# Nanobody mutants against a bacterial methylase

The target is a bacterial methylase, possibly just one domain of it: MLPPLDLDVTGNWPNDRYDAAFSANTAHIMHLNMVESMFTGVAEVLKRGGRFCLYGPFNYEGRYTSESNAQFDLWLKARDPGSAIRDFEALNTMAEQGGMTLLNDHAMPANNRILVWEKVG

The starting nanobody, numbered sequentially along its chain: DVQLQASGGGSVQAGGSLRLSCVASQNLSIFDVMGWYRQVPGSQRERVALIHRSYTSYAGSVEGRFTISRDNAKNSIYLQMNNLKPEDSAVYYCRANNDNGYWGQGTQVTVSS

Co-folded model of the target and the binder:
Amino acid sequence: MLPPLDLDVTGNWPNDRYDAAFSANTAHIMHLNMVESMFTGVAEVLKRGGRFCLYGPFNYEGRYTSESNAQFDLWLKARDPGSAIRDFEALNTMAEQGGMTLLNDHAMPANNRILVWEKVG
Amino acid sequence: DVQLQASGGGSVQAGGSLRLSCVASQNLSIFDVMGWYRQVPGSQRERVALIHRSYTSYAGSVEGRFTISRDNAKNSIYLQMNNLKPEDSAVYYCRANNDNGYWGQGTQVTVSS
Repeated sequence: MLPPLDLDVTGNWPNDRYDAAFSANTAHIMHLNMVESMFTGVAEVLKRGGRFCLYGPFNYEGRYTSESNAQFDLWLKARDPGSAIRDFEALNTMAEQGGMTLLNDHAMPANNRILVWEKVG
Repeated sequence: DVQLQASGGGSVQAGGSLRLSCVASQNLSIFDVMGWYRQVPGSQRERVALIHRSYTSYAGSVEGRFTISRDNAKNSIYLQMNNLKPEDSAVYYCRANNDNGYWGQGTQVTVSS
């Protein structure tokens, strides 16, 4: 496994091709345009069959999965109006636009999840 | 051990319909993401449809014509294929995922003009 990269998602991405990418606690902190840039960039650097794993809290059908996530979302928005717990459906649309297909949605402790996509095209 | 059995393929004229079925050997509650893929000889397998919770998504080429659905009581997922085109001819595979990925055996769909 290669070490983590310091990366501005709106800037230059590495030219190498990777088998996997992992991001934790990013999509709810970064502003939406940065989230979009992350999905585009990850899709471009993954090999076919490569996987993107995204850890964090997510909403489904416009609903929180727990009261603690609802309180966390209020805290996020108070600190930065551009931060929010993201809708799974919106993130999945971004992934599909980059040729990635959802493989898994794993429950994790503390009302978090890991979403896993595979690069297919 | 998890097994998926896909069926419902066959030959049909363009504009016709088919319904594919995929029966799991275990309760569908053990999976998080399920879907249908297809492959023509010499090409890579492509995603046709996914279902996860109440969310569904489709390849652009089939959107509006194909519908994925699930029947938990029958341990089955389905693909309703309407207004079929010759380009839809392929071997269709169901897939279901948890910590592992499971594939069904393919079922052939052939659409003639």

All structures and changes in binding described here are predicted by computation, and none has been measured.

## Mutant 1

Q: The starting nanobody is the first baseline. Its Ser54, in CDR2, hydrogen-bonds to target Glu61, and the backbone of its Asn98, in CDR3, bonds to target Asn104. What does Ser54→Lys + Asn98→Gly do?

A: Predicted affinity is higher, and this becomes the baseline. Lys54 rests against Glu61, while Gly98 only grazes target Leu103 and Asn104. The nanobody shifts, so that its Phe31 meets target Tyr60, Asp105 and Arg113 and its Asp32 loses contact. Lysine plausibly suits the acidic Glu61, but neither mutation can be credited alone.

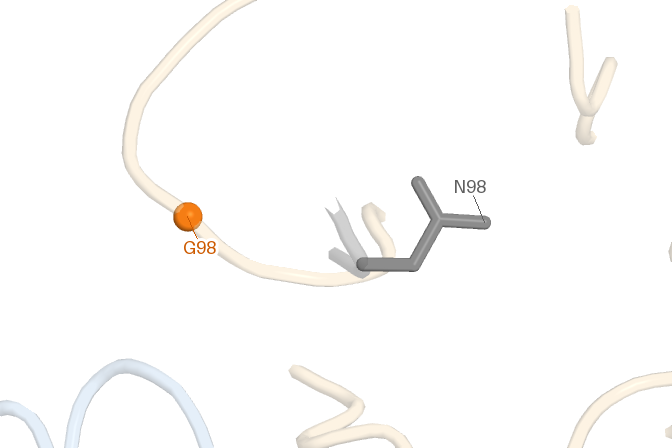
Asn98→Gly with the old binder laid onto the new pose, the old side chain gray and the new residue orange; target residues, blue in the close-ups, are too distant to appear here. Here and below, any dashes link polar atoms that lie close in one sampled model; the text counts only contacts that most of the models share.

## Mutant 2

Q: Binder Ser29, in CDR1, has no lasting contact with the target. How does Ser29→Asp fare?

A: Predicted affinity is essentially unchanged, and the baseline stays. Asp29 finds no partner either, so its charge probably lies too far out to matter.

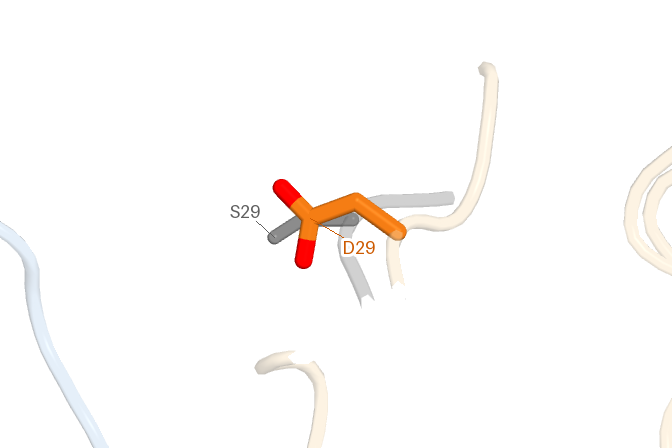
Ser29→Asp, with no target residue near enough to draw.

## Mutant 3

Q: Binder Val33, in CDR1, lies against the target strand at Leu102, Leu103 and Asn104. What follows from Val33→Arg?

A: Predicted affinity is far lower, so the baseline stands. No reliable bound structure emerges. A long, charged side chain probably cannot fit where the small valine meets this largely nonpolar patch.

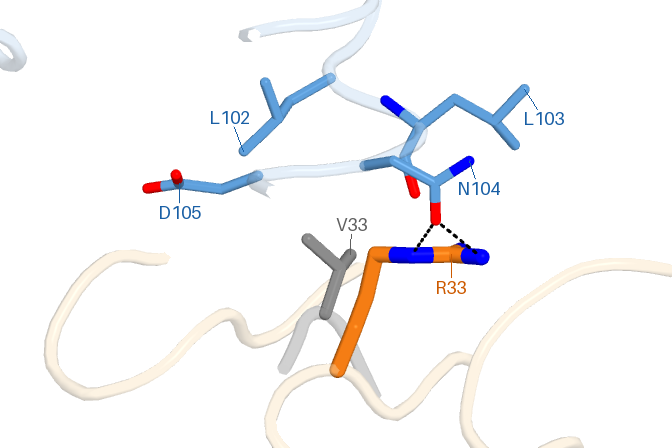
Val33→Arg beside target Leu102, Leu103, Asn104 and Asp105.

## Mutant 4

Q: Binder Asp32 in CDR1 and Gly101 in CDR3 have no steady partners, and CDR3's Asn97 just brushes target Leu103 and Asn104. What comes of Asp32→Asn + Asn97→Thr + Gly101→Asp?

A: The mutant has higher predicted affinity, and all three mutations carry forward. Asn32 hydrogen-bonds to target Asn104 and the backbone of Asp105. Thr97 bonds to the Leu103 backbone and leans on Asn104, while binder Asp101 stays out of contact.

Removing a negative charge beside target Asp105 may help, as may a firmer hold on the strand, though the contributions cannot be separated. The gain comes even though binder Arg95 moves near the like-charged target Arg51.

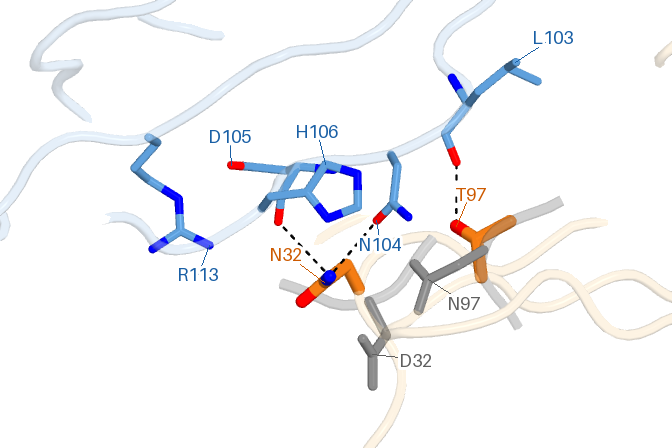
Asn97→Thr and Asp32→Asn along target Leu103, Asn104, Asp105 and His106.

## Mutant 5

Q: Binder Tyr55, in CDR2, covers Phe88, Glu89 and Asn92 on a target helix and hydrogen-bonds to Asn92. The backbone of binder Gly98 now bonds to target Asn104. What is the effect of Tyr55→Gly + Gly98→Pro?

A: Much lower affinity is predicted, and neither mutation is kept. The complex cannot be modelled with confidence. Glycine removes the ring that covered the helix, while proline restricts the backbone and has no amide hydrogen to donate. Either could be responsible.

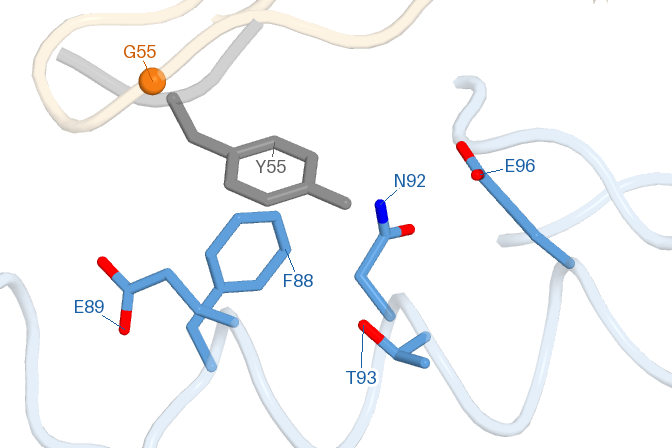
Tyr55→Gly laid onto the earlier pose, near target Phe88, Glu89, Asn92 and Glu96.

## Mutant 6

Q: In CDR2, binder His52 touches target Phe88 and Leu102 and hydrogen-bonds to Asp105. Binder Arg53 rests on target Tyr60, close to the like-charged Arg113. How does His52→Tyr + Arg53→Trp compare?

A: Predicted affinity is lower, leaving the baseline in place. Tyr52 keeps the histidine's partners, and Trp53 still meets Tyr60 without the repulsion, so these contacts do not explain the drop. Binder Tyr55 and Thr97 lose packing against target Asn92 and Asn104, respectively, which suggests the larger rings disturb the fit nearby.

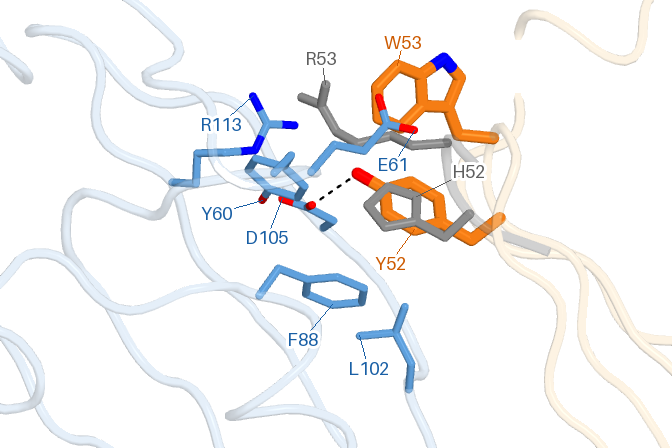
His52→Tyr and Arg53→Trp among target Tyr60, Phe88, Leu102, Asp105 and Arg113.

## Mutant 7

Q: Binder Asn32 hydrogen-bonds to target Asn104 and the backbone of Asp105. What happens with Asn32→Arg?

A: This mutation lowers predicted affinity and is dropped. Arg32 retains the Asp105 backbone bond but loses the bond to Asn104, and it forms no salt bridge in exchange. A short polar side chain seems better matched to this part of the strand.

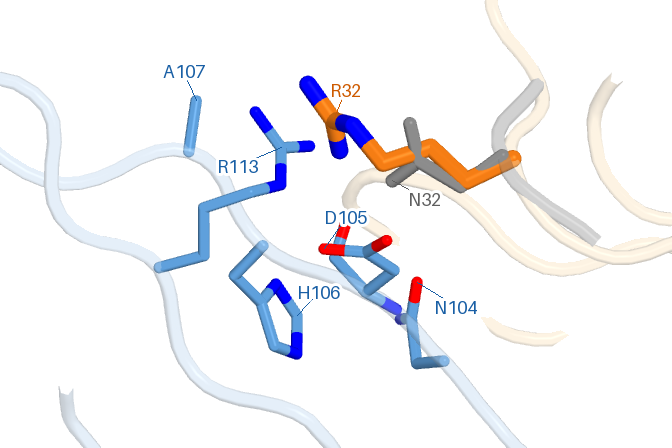
Asn32→Arg near target Asn104, Asp105, His106 and Arg113.

## Mutant 8

Q: Binder Thr97 bonds to the backbone of target Leu103 and sits against Asn104, to which the Gly98 backbone also bonds. What results from Thr97→Asn + Gly98→Asn?

A: Predicted affinity is far lower, with no dependable pose, and the baseline holds. Both asparagines were in the starting nanobody, which did have a modelled interface. Their effect therefore seems to depend on the other mutations, with the current arrangement perhaps needing smaller residues here.

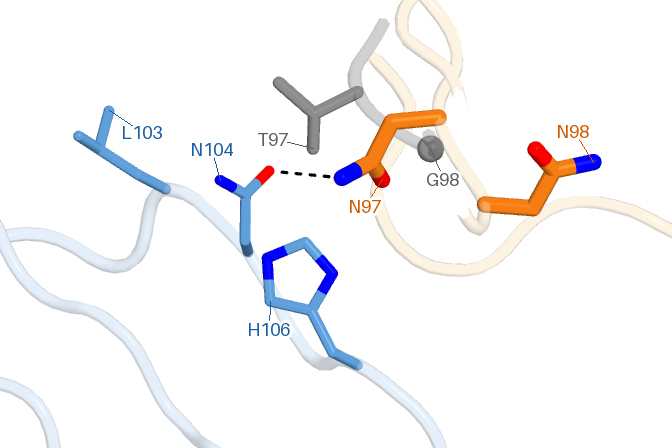
Thr97→Asn and Gly98→Asn beside target Leu103, Asn104 and His106.

## Mutant 9

Q: Binder Ser57, in CDR2, hydrogen-bonds to Glu96 on the target helix. What does Ser57→Lys do?

A: Affinity is predicted to be higher, making this the new baseline. Lys57 forms a salt bridge with Glu96 and lies against both it and target Thr101. Elsewhere, binder Lys54 gains a salt bridge with target Glu61, and Phe31 packs against target Asp105. This lone mutation earns the credit, probably because lysine offers both reach and a complementary charge.

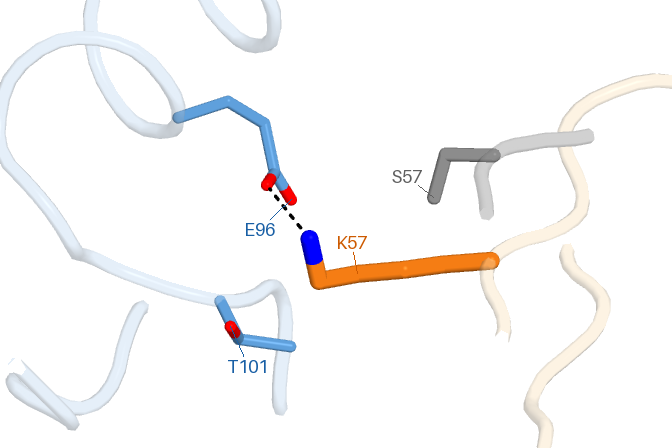
Ser57→Lys with target Glu96 and Thr101.

## Mutant 10

Q: Binder Leu50, in CDR2, lightly touches target Thr101 and Leu102, and Asp99, in CDR3, grazes target His106 and Ala107. How does Leu50→Gly + Asp99→Glu fare?

A: Predicted affinity is much lower, so both mutations are discarded. Gly50 loses contact, and Glu99 only skims His106. Binder His52, Lys54 and Tyr55 also lose interactions with target Tyr60, Glu61 and Asn92, respectively. Leucine may support CDR2 more than its light contact suggests, although a role for Glu99 cannot be excluded.

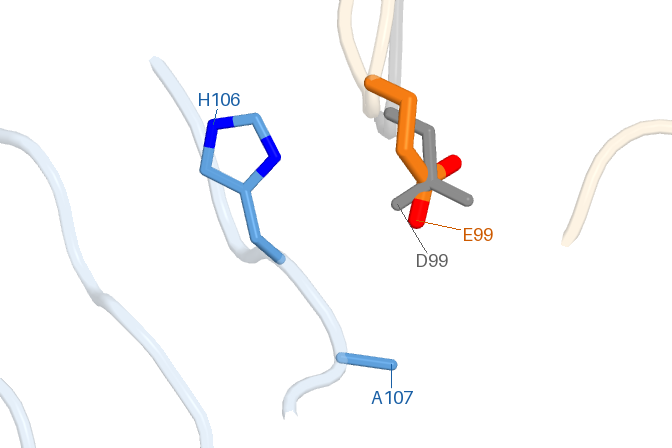
Asp99→Glu near target His106 and Ala107.

## Mutant 11

Q: Binder His52 nestles among target Tyr60, Phe88 and Leu102 and bonds to Asp105. Binder Arg95, in CDR3, sits near target Arg51. What follows from His52→Gly + Arg95→Gln?

A: The prediction is for far lower affinity, and the baseline is retained. No trustworthy pose is found. Glutamine should relieve the charge repulsion, but losing the histidine's ring and hydrogen bond could outweigh that. The pairing hides what Gln95 would do alone.

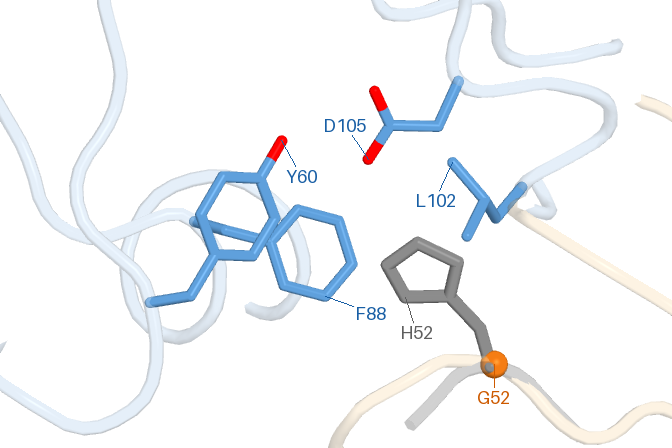
His52→Gly laid onto the earlier pose, among target Tyr60, Phe88, Leu102 and Asp105.

## Mutant 12

Q: Binder Val33 still sits against target Leu102, Leu103 and Asn104. What is the effect of Val33→Thr?

A: Predicted affinity is far lower, and valine stays. Thr33 makes only faint contact with the strand, and binder Thr97 loses its packing on target Asn104. Threonine has nearly valine's shape but swaps a methyl for a hydroxyl. Together with the arginine result, this suggests the site needs nonpolar character.

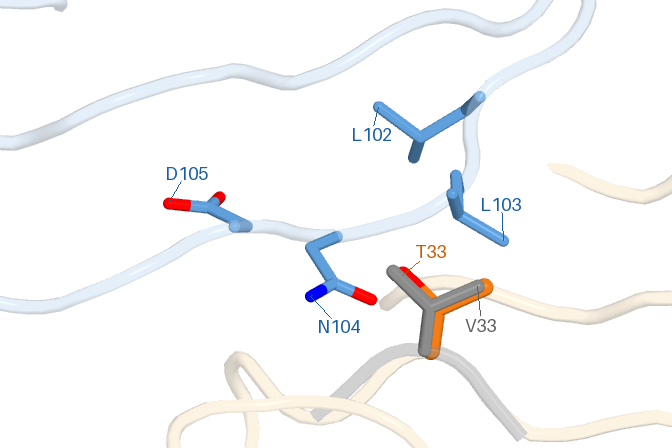
Val33→Thr facing target Leu102, Leu103, Asn104 and Asp105.

## Mutant 13

Q: Binder Leu50 brushes target Thr101 and Leu102, while Lys57 touches Thr101 and forms a salt bridge with target Glu96. How does Leu50→Ser + Lys57→Arg compare?

A: The pair gives much lower predicted affinity and is not adopted. Ser50 has no stable contact, and Arg57 keeps the salt bridge but leaves Thr101. Binder His52 loses target Tyr60, while Tyr55 loses its packing on Asn92 and a hydrogen bond to Glu96. The resemblance to mutant 10 points toward the missing leucine, without clearing the arginine.

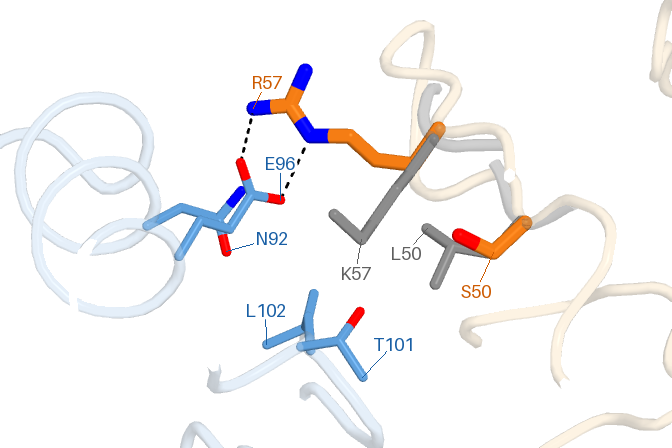
Lys57→Arg and Leu50→Ser near target Asn92, Glu96, Thr101 and Leu102.

## Mutant 14

Q: Binder Thr97 hydrogen-bonds to target Asn104 and the Leu103 backbone. Binder Leu50 lightly touches target Thr101 and Leu102, as Asp99 does His106 and Ala107. What comes of Leu50→Asp + Thr97→Val + Asp99→Asn?

A: Predicted affinity is far lower, and the baseline is unchanged. The model gives no convincing complex. Valine lacks threonine's hydrogen-bonding hydroxyl, and Asp50 would put a charge beside target Leu102. Both are plausible causes, but neither is isolated.

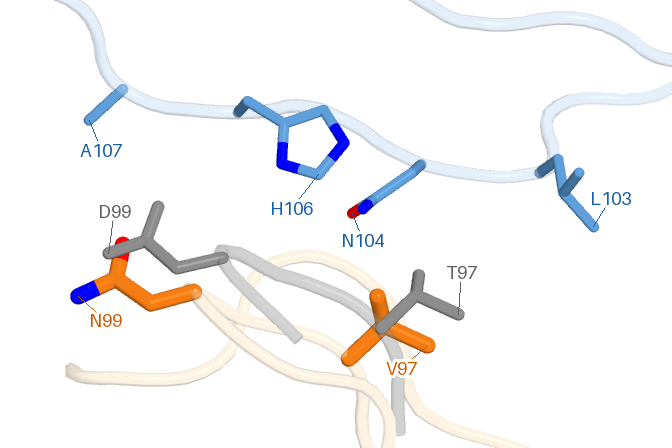
Thr97→Val and Asp99→Asn along target Leu103, Asn104, His106 and Ala107.

## Mutant 15

Q: Binder Asp99 makes glancing contact with target His106 and Ala107. What happens with Asp99→Ser?

A: Predicted affinity is about the same, so the baseline keeps its aspartate. Ser99 just reaches His106. The negative charge appears dispensable, which hints that the other mutations drove the losses in mutants 10 and 14.

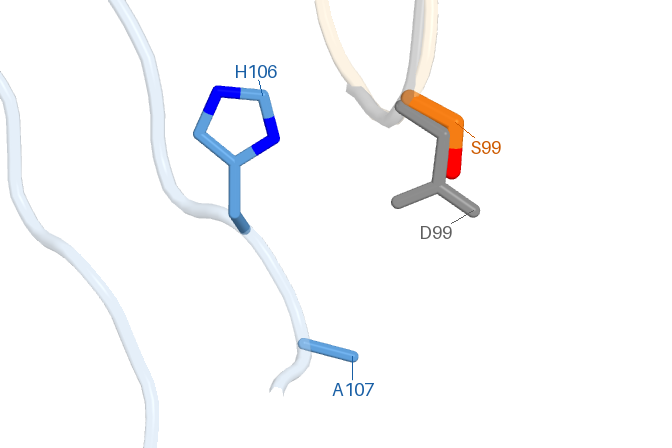
Asp99→Ser near target His106 and Ala107.

## Mutant 16

Q: Binder Val33 rests on target Leu102 through Asn104. Binder Arg53 touches target Tyr60 and, like Lys54, now forms a salt bridge with Glu61. What results from Val33→Trp + Arg53→Asn + Lys54→Tyr?

A: Far lower affinity is predicted, and none of the mutations is kept. No pose can be assigned confidently. Tryptophan is probably too bulky for the valine site, and the other mutations strip away the positive charges facing Glu61. Their shares of the loss are unknown.

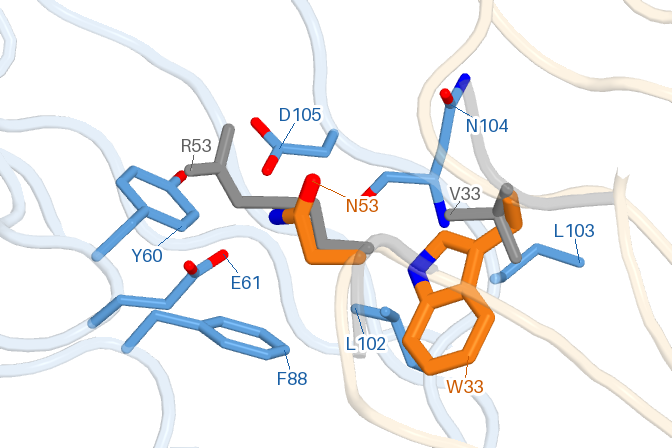
Val33→Trp and Arg53→Asn laid onto the earlier pose, near target Tyr60, Glu61, Leu102, Leu103 and Asn104.

## Mutant 17

Q: Binder Phe31, in CDR1, lies against target Tyr60, Asp105 and Arg113. Binder Arg53 touches Tyr60 and pairs with Glu61, and the Gly98 backbone bonds to target Asn104 and His106. What does Phe31→Ile + Arg53→His + Gly98→Ala do?

A: Predicted affinity is much lower, and the baseline remains. Ile31 loses Asp105, His53 makes a hydrogen bond to Glu61 in place of the salt bridge, and Ala98 loses the backbone bonds. Binder Lys54 also gives up its salt bridge. New bonds from binder Arg95 to target Leu103 and Asn104 apparently cannot offset these scattered losses.

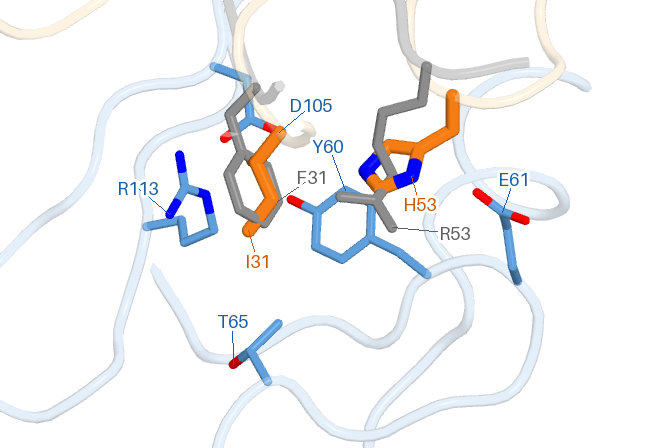
Phe31→Ile and Arg53→His near target Tyr60, Glu61, Asp105 and Arg113.

## What this target wants

The best design is mutant 9, which carries Asp32→Asn + Ser54→Lys + Ser57→Lys + Asn97→Thr + Asn98→Gly + Gly101→Asp. Its predicted affinity is far higher than the starting nanobody's, and its modelled interface is moderately confident.

Its sequence is: DVQLQASGGGSVQAGGSLRLSCVASQNLSIFNVMGWYRQVPGSQRERVALIHRKYTKYAGSVEGRFTISRDNAKNSIYLQMNNLKPEDSAVYYCRATGDNDYWGQGTQVTVSS

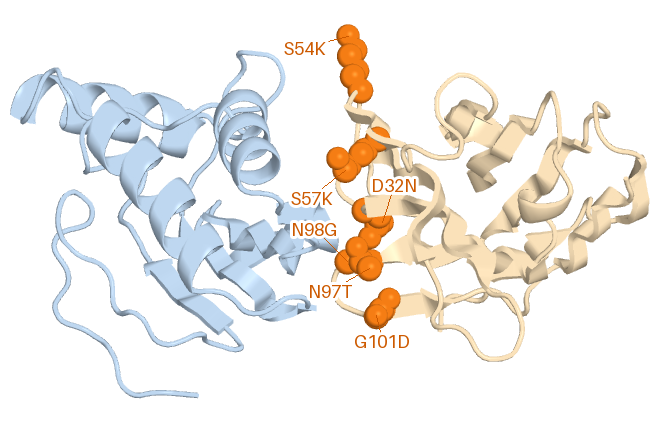
The final complex, with the target pale blue, the binder pale orange and the side chains that differ from the start as orange spheres.

Along the target strand from Leu102 to His106, the predictions favor compact binder residues: nonpolar Val33, hydrogen-bonding Thr97, and Gly98 with its backbone bonds. Asparagine is also preferred to arginine at binder position 32.

Opposite the target's acidic residues, they favor positive charge. The clearest case is binder Lys57 at Glu96, while Arg53 and Lys54 both pair with Glu61. Binder rings supply much of the remaining packing, with Phe31 on target Tyr60 and Arg113, His52 among Phe88, Leu102 and Asp105, and Tyr55 on the helix at Asn92. Support for these rings, and for Leu50 as a likely prop for CDR2, comes only from combined mutations.

The predictions argue against polar or bulky residues at binder position 33, small or polar replacements for Leu50, larger rings at 52 and 53 together, and giving up Gly98. Asp at 29 and Ser at 99 make little predicted difference.